The target is a bacterial ligand-binding protein with an SRPBCC domain. Its site is a largely hydrophobic surface formed by strands, neighbouring loops and part of a helix, with arginines among the aromatic and aliphatic side chains.

Target sequence: MIDLRVESRLAAAPDALWQHATSMAGVNFELMPLVRMTHPSDRARLPDAGELPDGVLFRSWLLAFGVLPFDRHALCLRRVGPGMRFDEDSTSWLQRRWIHHRRVEPVAGGARVIDELRIEPRLRIAAPLVRVLVAQLFDHRHRRLRQRFGALTG

The starting design is a helical minibinder of 88 residues: GFARRMTREEFYRHRPELKRMVEIFRRSLGEDDDDEEDDEEMMDFFYSNFAFFGGDADAAAAFSYLYVGSPEAMEELRELFRAIARRA

A model of the two together, with the target as the first chain:
Amino acid sequence: MIDLRVESRLAAAPDALWQHATSMAGVNFELMPLVRMTHPSDRARLPDAGELPDGVLFRSWLLAFGVLPFDRHALCLRRVGPGMRFDEDSTSWLQRRWIHHRRVEPVAGGARVIDELRIEPRLRIAAPLVRVLVAQLFDHRHRRLRQRFGALTG
Amino acid sequence: GFARRMTREEFYRHRPELKRMVEIFRRSLGEDDDDEEDDEEMMDFFYSNFAFFGGDADAAAAFSYLYVGSPEAMEELRELFRAIARRA
């Protein structure tokens, strides 16, 4: 099991960051140009807590550099809210388990975003490589957040 | 020869090979009869990998190991990719 945590403090209103974080356009802004996630047209935004279905919300192609499919991600959200948080517990062709918790919390001058991941690759000997790639991907996602929303230095 | 890249249409003509590849892939993922994936999506994935590796059956099969996790399954996929590549 791979465990990762990344945090950034951003000069943005927490609500603005949350609207970004719950849209597939926001997710893809963070991922590109390294990865793009496809989605159905009626899943451009994540559902609210009262609309959250049991099981898989939708299946997504993960596209390396926006073009080469390399995984099929069965996105499942266990919880949205209360507050500005979601708990993902997904599977894919490469990952037996993909647990991703994201939180947006107010801080003085803006908001902080926290990503926590627990990942079980299907091929256990790949775990050290998967750890490196996912860590780099989430470092990239947070660089994109700081580009769009501004880093908060205090 | 083998130097020309195979089109998607040419690849899809190999229906018996593709059906067997899908069976191997589904079994390796541990899915029962829950149909979570369209067979056509798996065939597109196989084409994308085959084309990405320039029609190299050995490379496409080696890449498949990431998903099937079994030397026996990988070797069977290798022979299926080789059969497709020989008909280019």

Binding has not been measured; every structure and outcome here is a computational prediction. On the target, the strands present Trp61, Leu68, Pro69, Phe70 and Arg72, while the loops present Trp93, Leu94, Arg122 and Leu123. The binder meets them with its second, third and fourth helices. Each design is made from, and compared with, the best one so far, called the reference.

The first design carries D38M in helix 3 of the binder, where Asp38 has no steady contact with the target. The prediction flags a possible affinity gain, and the mutation is kept. Met38 only grazes target Arg59, but nearby binder Glu41 now rests against target Arg72 and Trp93. Removing a charge from a very acidic stretch may help this part of the helix settle against the site.

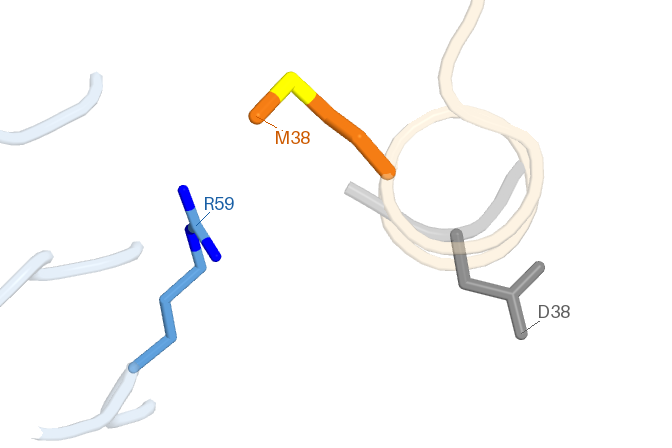
D38M beside target Arg59, with the old side chain in gray, the new one in orange and target residues in blue. The close-ups each come from a single predicted structure, whose polar contacts are dashed; a bond that most other predictions lack is treated as absent in the text.

Y67Q alters helix 4, where binder Tyr67 hydrogen-bonds to the backbone of target Phe70 and lies against target Leu94. This mutation is expected to lower affinity sharply and is not kept. The variant cannot be placed on the target with confidence. Glutamine can form hydrogen bonds too, but it probably lacks the reach and the broad nonpolar face needed here.

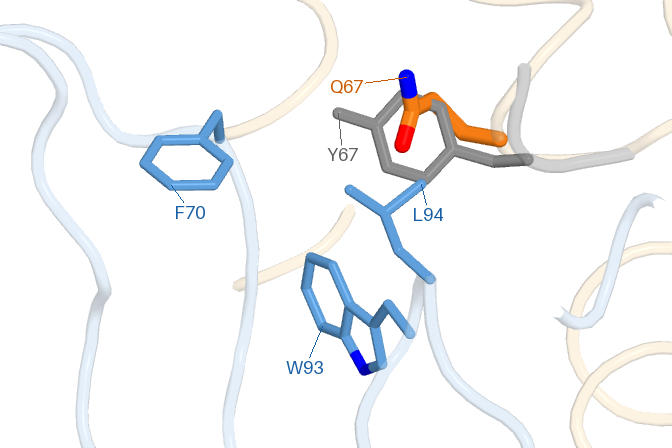
Y67Q, with the variant overlaid on the earlier design's pose, near target Phe70, Trp93 and Leu94.

E41L and F52V come together in helix 3. Binder Glu41 lies against target Trp61, Arg72 and Trp93 and forms a salt bridge with the arginine, while binder Phe52 covers target Leu68. Due to this pair, the predicted interaction is severely undermined, and the reference stands. No reliable pose emerges. Leucine cannot form the salt bridge and valine offers less surface than phenylalanine, so either change could be responsible.

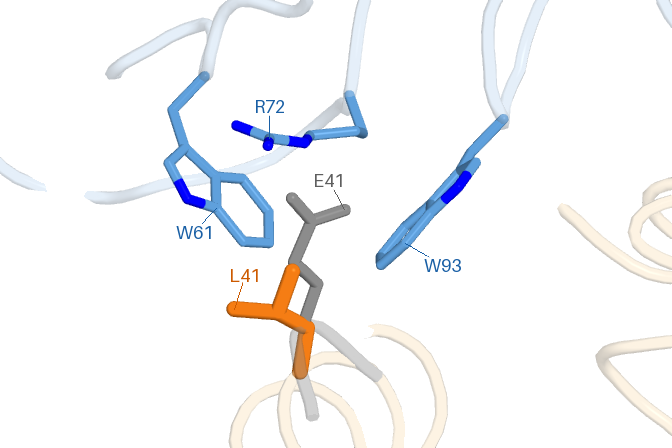
E41L with target Trp61, Arg72 and Trp93.

Y67I puts an aliphatic side chain in place of the binder tyrosine that reaches target Leu94 and the Phe70 backbone. For binding to the target, it is predicted to be highly detrimental, and it is dropped. The model finds no convincing arrangement of the complex. Isoleucine is hydrophobic but has neither ring nor hydroxyl, which suggests that nonpolar character alone is insufficient.

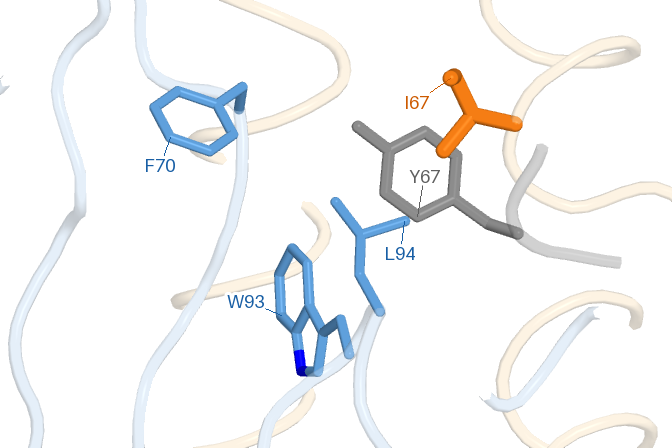
Y67I, superimposed on the earlier design's pose, with target Phe70, Trp93 and Leu94.

E31F falls in the binder loop between helices 2 and 3, where Glu31 makes no lasting target contact. Given this mutation, the variant is expected to surpass the reference by a wide margin, and it takes over that role. Phe31 lies against target Trp93 and Arg122, plausibly because an aromatic ring pairs well with both an indole and the flat end of an arginine.

Other contacts shift as well. Binder Leu29 moves from target Arg122 to Leu123, binder Phe63 reaches target Leu68, and binder Glu41 gains a salt bridge to target Arg59, while binder Phe25 leaves target Trp93.

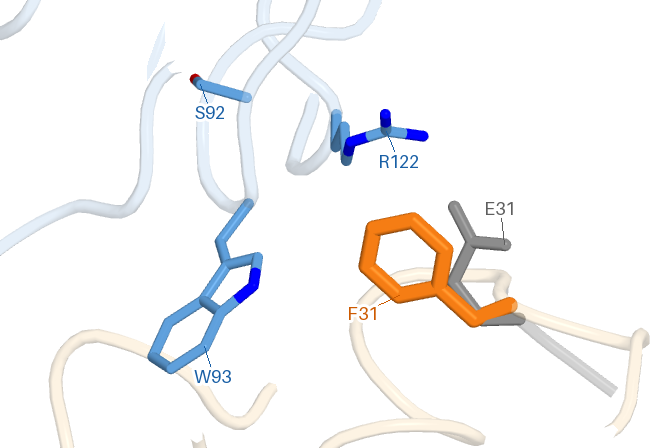
E31F, with the old binder overlaid on the new pose, near target Ser92, Trp93 and Arg122.

F31D exchanges that ring, which sits on target Trp93 and Arg122, for a short acidic side chain. In the model it seems to diminish affinity greatly, so Phe31 stays. Asp31 finds no steady partner, binder Leu29 loses target Leu123, and binder Phe25 returns to target Trp93. Neither acid tried at this position engages Arg122, suggesting that this patch rewards packing more than an opposite charge.

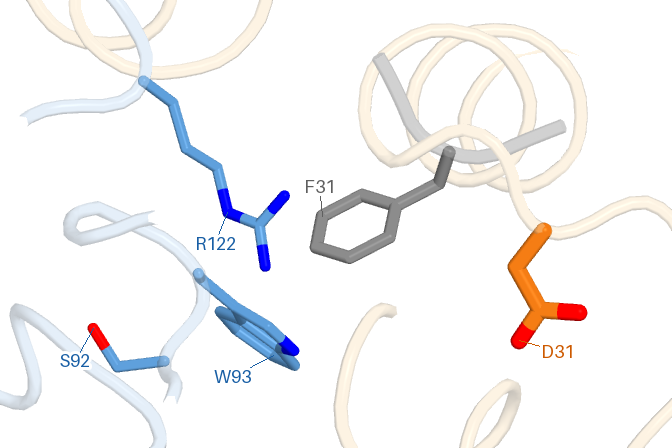
F31D with target Ser92, Trp93 and Arg122.

The next design combines M38L and F45I in helix 3. In the reference, binder Met38 just brushes target Trp93, whereas binder Phe45 sits among target Trp61, Pro69, Phe70 and Trp93. The prediction flags a possible large affinity loss, and neither mutation is kept. There is no dependable pose to inspect. The central location of Phe45 makes its replacement the likelier cause, although this design cannot separate the two.

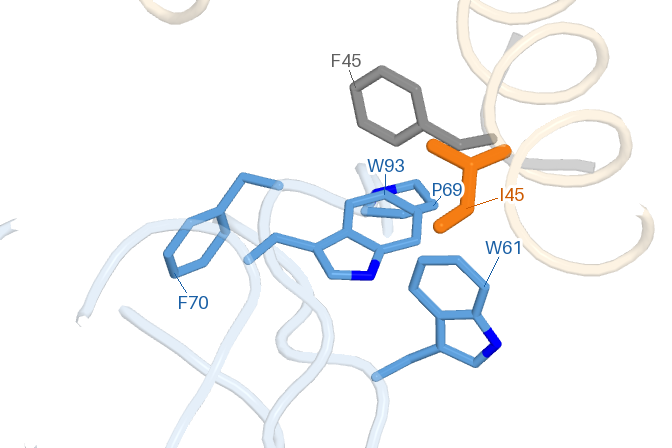
F45I, with the variant placed on the earlier design's pose, among target Trp61, Pro69, Phe70 and Trp93.

F45I with F52V replaces two binder rings on helix 3, the first nestled among target Trp61, Pro69, Phe70 and Trp93, the second on target Leu68. The pair is expected to lower affinity substantially and is set aside. Both smaller residues retain their partners, but binder Leu29 loses target Trp93, and the salt bridge from binder Glu41 to target Arg59 disappears. Touching the same neighbours probably does not mean filling the space between them equally well.

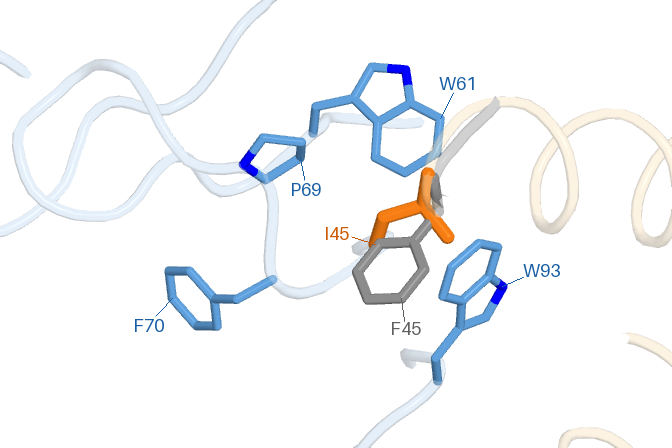
F45I with target Trp61, Pro69, Phe70 and Trp93.

Y12R in helix 1 and A60L in helix 4 change binder residues that have no steady target contact. Due to these mutations, the modelled interaction is reinforced, and both enter the reference. Neither new side chain engages the target. Elsewhere, binder Phe53 gains target Leu68 and binder Glu41 loses its salt bridge to target Arg59. An effect through the binder's own fold is possible, but the contacts do not clearly explain the gain, and neither mutation can be credited alone.

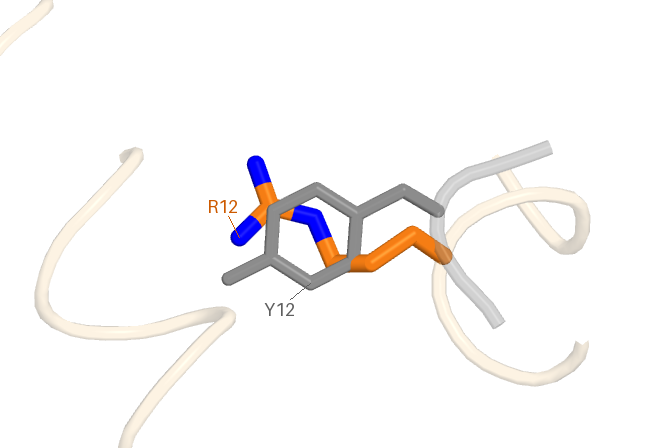
Y12R, with no target residue near enough to be drawn.

P71L lies in helix 5, where binder Pro71 does not engage the target. For binding, it is predicted to be neutral, and it is not carried forward. Leu71 likewise has no steady partner, so its added hydrophobic surface presumably has nothing on the target to cover.

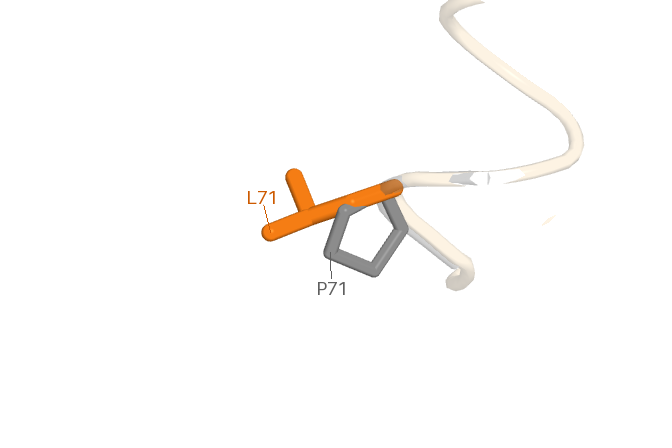
P71L, with no target residue close enough to show.

F45M puts a flexible chain in place of the binder ring surrounded by target Trp61, Pro69, Phe70 and Trp93. Given this mutation, the variant is expected to roughly equal the reference, which keeps Phe45. Met45 touches the same residues. Binder Phe2 gains target Trp61, Leu63 and Pro69, while binder Leu29 loses target Trp93 and binder Glu41 no longer packs against target Arg72. Aromaticity appears dispensable here, perhaps because a long, unbranched side chain can adapt to the same space.

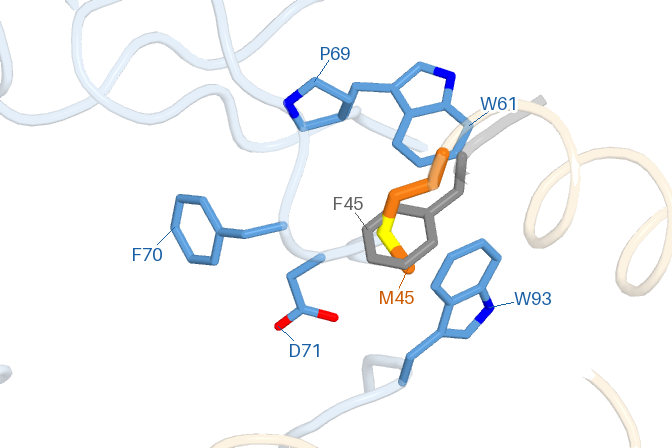
F45M with target Trp61, Pro69, Phe70, Asp71 and Trp93.

L29F enlarges a binder residue in helix 2 that touches target Trp93 and Leu123. It seems to diminish predicted affinity markedly, and Leu29 is retained. Phe29 keeps Trp93 but loses Leu123. Binder Glu41 also loses its packing against target Arg72 and Trp93, and binder Phe53 leaves target Leu68. The bulkier ring may push neighbouring parts of the interface out of register.

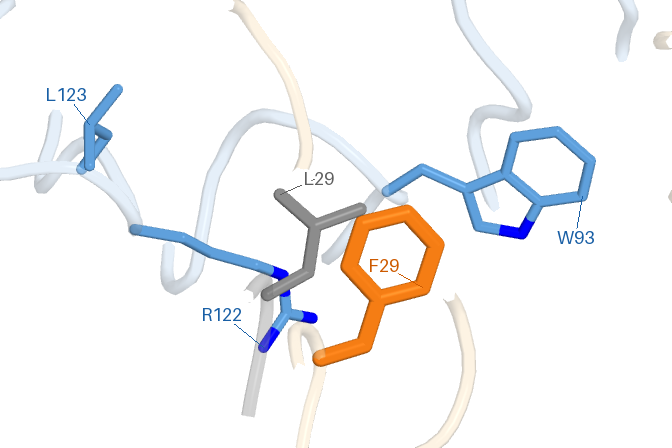
L29F with target Trp93, Arg122 and Leu123.

M38V and F52M alter two binder positions on helix 3, one grazing target Trp93 and the other resting on target Leu68. The model flags a possible steep loss of affinity, and the reference is unchanged. Val38 has no steady target contact, while Met52 reaches both target Val67 and Leu68. Valine's low helix propensity or the loss of the ring could be to blame; the contacts alone do not settle it.

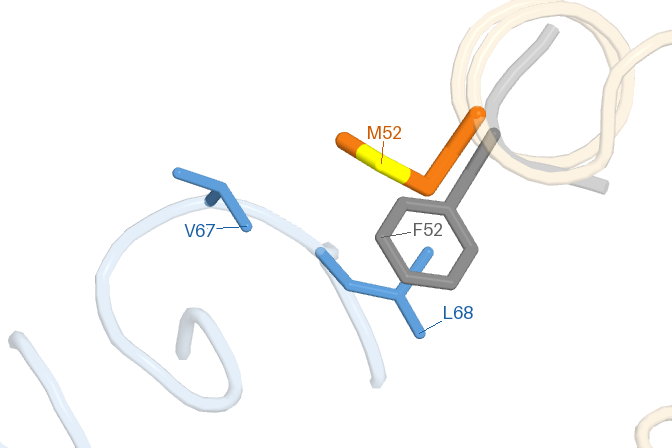
F52M with target Val67 and Leu68.

Y67I is now made in the current reference, where binder Tyr67 lies against target Phe70 and Leu94 and hydrogen-bonds to the Phe70 backbone. It is again expected to lower affinity greatly and is discarded. This time a pose is available: Ile67 keeps Leu94 but loses both interactions with Phe70, while binder Phe25 regains target Trp93. Together with the glutamine result, this suggests that tyrosine suits the position by combining packing with a well-placed hydroxyl.

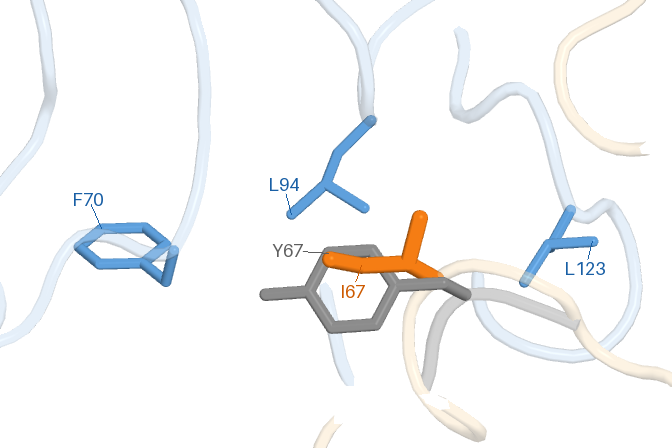
Y67I with target Phe70, Leu94 and Leu123.

F31D is paired with A51L in the next design. Binder Phe31 rests on target Trp93 and Arg122, whereas binder Ala51 in helix 3 has no regular target partner. For binding, the combination is predicted to be detrimental and is not adopted. Neither new residue holds a target contact. Binder Glu41 loses packing against target Arg72 and Trp93, and binder Phe53 loses target Leu68, though binder Phe2 gains target Trp61, Leu63 and Pro69. The earlier result for F31D alone points to the missing ring as the likely cause.

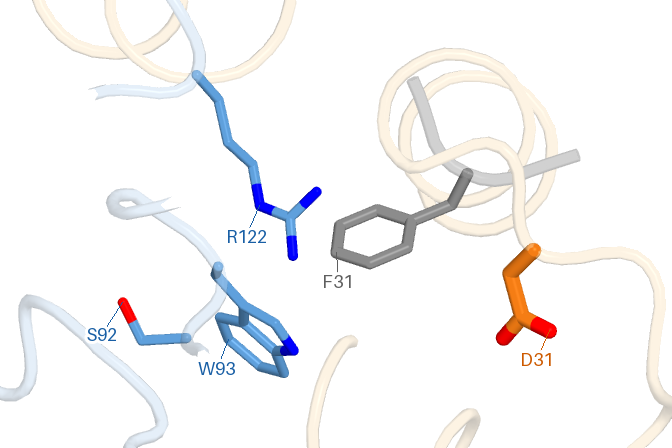
F31D beside target Ser92, Trp93 and Arg122.

F31W and F52M replace the binder phenylalanines that lie, respectively, on target Trp93 and Arg122 and on target Leu68. Together they seem to diminish computed affinity considerably, so both phenylalanines stay. Trp31 keeps the same partners and Met52 adds target Val67, but binder Leu29 loses target Trp93. The larger indole may crowd Leu29. However, both designs containing F52M fare poorly, so the loss cannot be assigned to tryptophan.

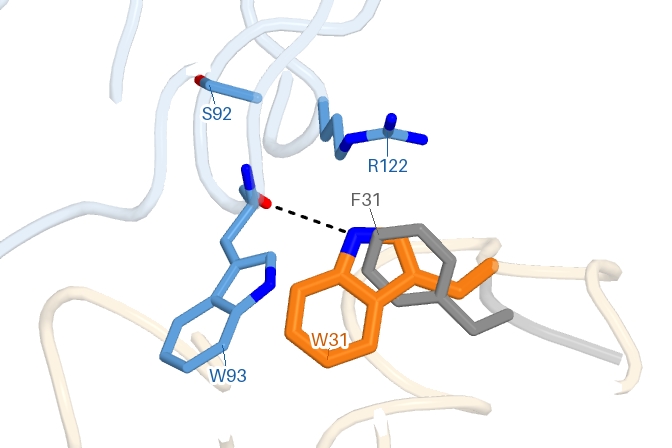
F31W with target Ser92, Trp93 and Arg122.

V68L in helix 4 comes with L80A in helix 5. Binder Val68 only skims target Leu123, and binder Leu80 has no steady target contact. The prediction flags a possible affinity loss, and the pair is left behind. Binder Leu68 still only skims Leu123, and Ala80 gains no partner. The contacts do not explain the result, though shortening Leu80 might loosen the binder's own packing.

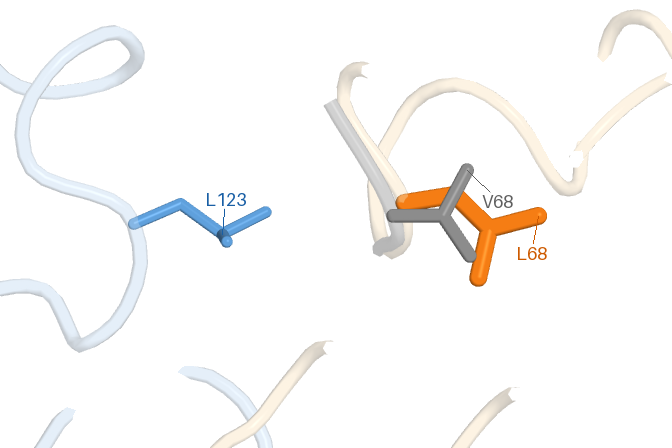
V68L beside target Leu123.

F45I is made alone, at the binder position enclosed by target Trp61, Pro69, Phe70 and Trp93. It is expected to lower affinity strongly and is not kept. Ile45 touches the same residues, so the list of partners gives no explanation. Since methionine is tolerated, shape is the likely issue: isoleucine is shorter and branches next to the backbone. This mutation could by itself account for the losses in both earlier pairs that contain it.

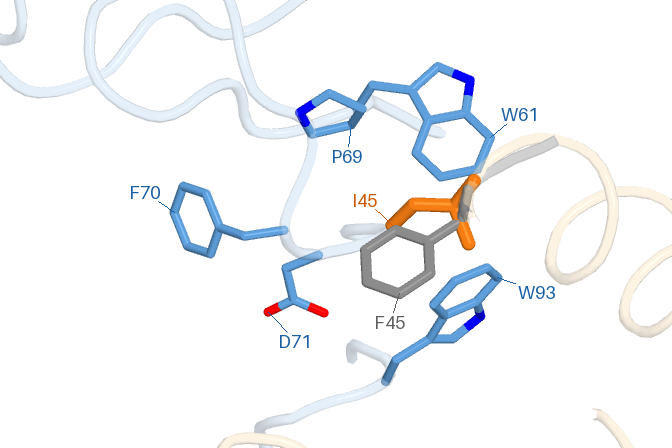
F45I with target Trp61, Pro69, Phe70, Asp71 and Trp93.

The best design overall carries Y12R, E31F, D38M and A60L. It is predicted to bind far better than the starting design, and its interface is modelled with confidence.

Its sequence is: GFARRMTREEFRRHRPELKRMVEIFRRSLGFDDDDEEMDEEMMDFFYSNFAFFGGDADALAAFSYLYVGSPEAMEELRELFRAIARRA

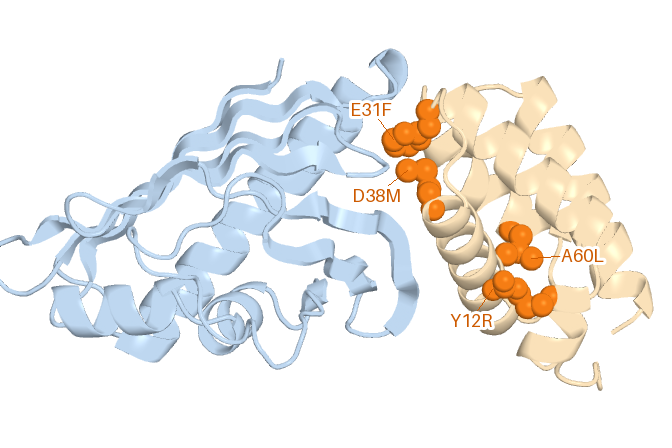
The whole final complex, with the target in pale blue, the binder in pale orange and the side chains that differ from the start as orange spheres.

The predictions favor a binder that covers both the target's strands and the loop region around Trp93 with closely fitted hydrophobic side chains. On the loop side, they favor phenylalanine at binder position 31, against target Trp93 and Arg122, with leucine at 29 beside it. At the centre, position 45 takes phenylalanine or methionine, and position 67 is best served by a tyrosine that packs against target Phe70 and Leu94 while hydrogen-bonding to the Phe70 backbone.

In the final model, binder Phe52, Phe53 and Phe63 gather around target Leu68, binder Met42 touches target Trp93, and binder Glu41 forms a salt bridge with target Arg72. Binder Ser48 rests on target Pro69, whose backbone accepts a hydrogen bond from binder Asn49. None of these positions is tested alone, although every design that changes Glu41 or Phe52 fares much worse. Outside the main contacts, the predictions favor methionine over aspartate at binder position 38, and Arg12 with Leu60 as a pair.

They argue against an acid at binder position 31, phenylalanine at 29, isoleucine at 45, and glutamine or isoleucine at 67. On this surface, predicted affinity depends on the size and shape of each side chain as well as on its hydrophobicity.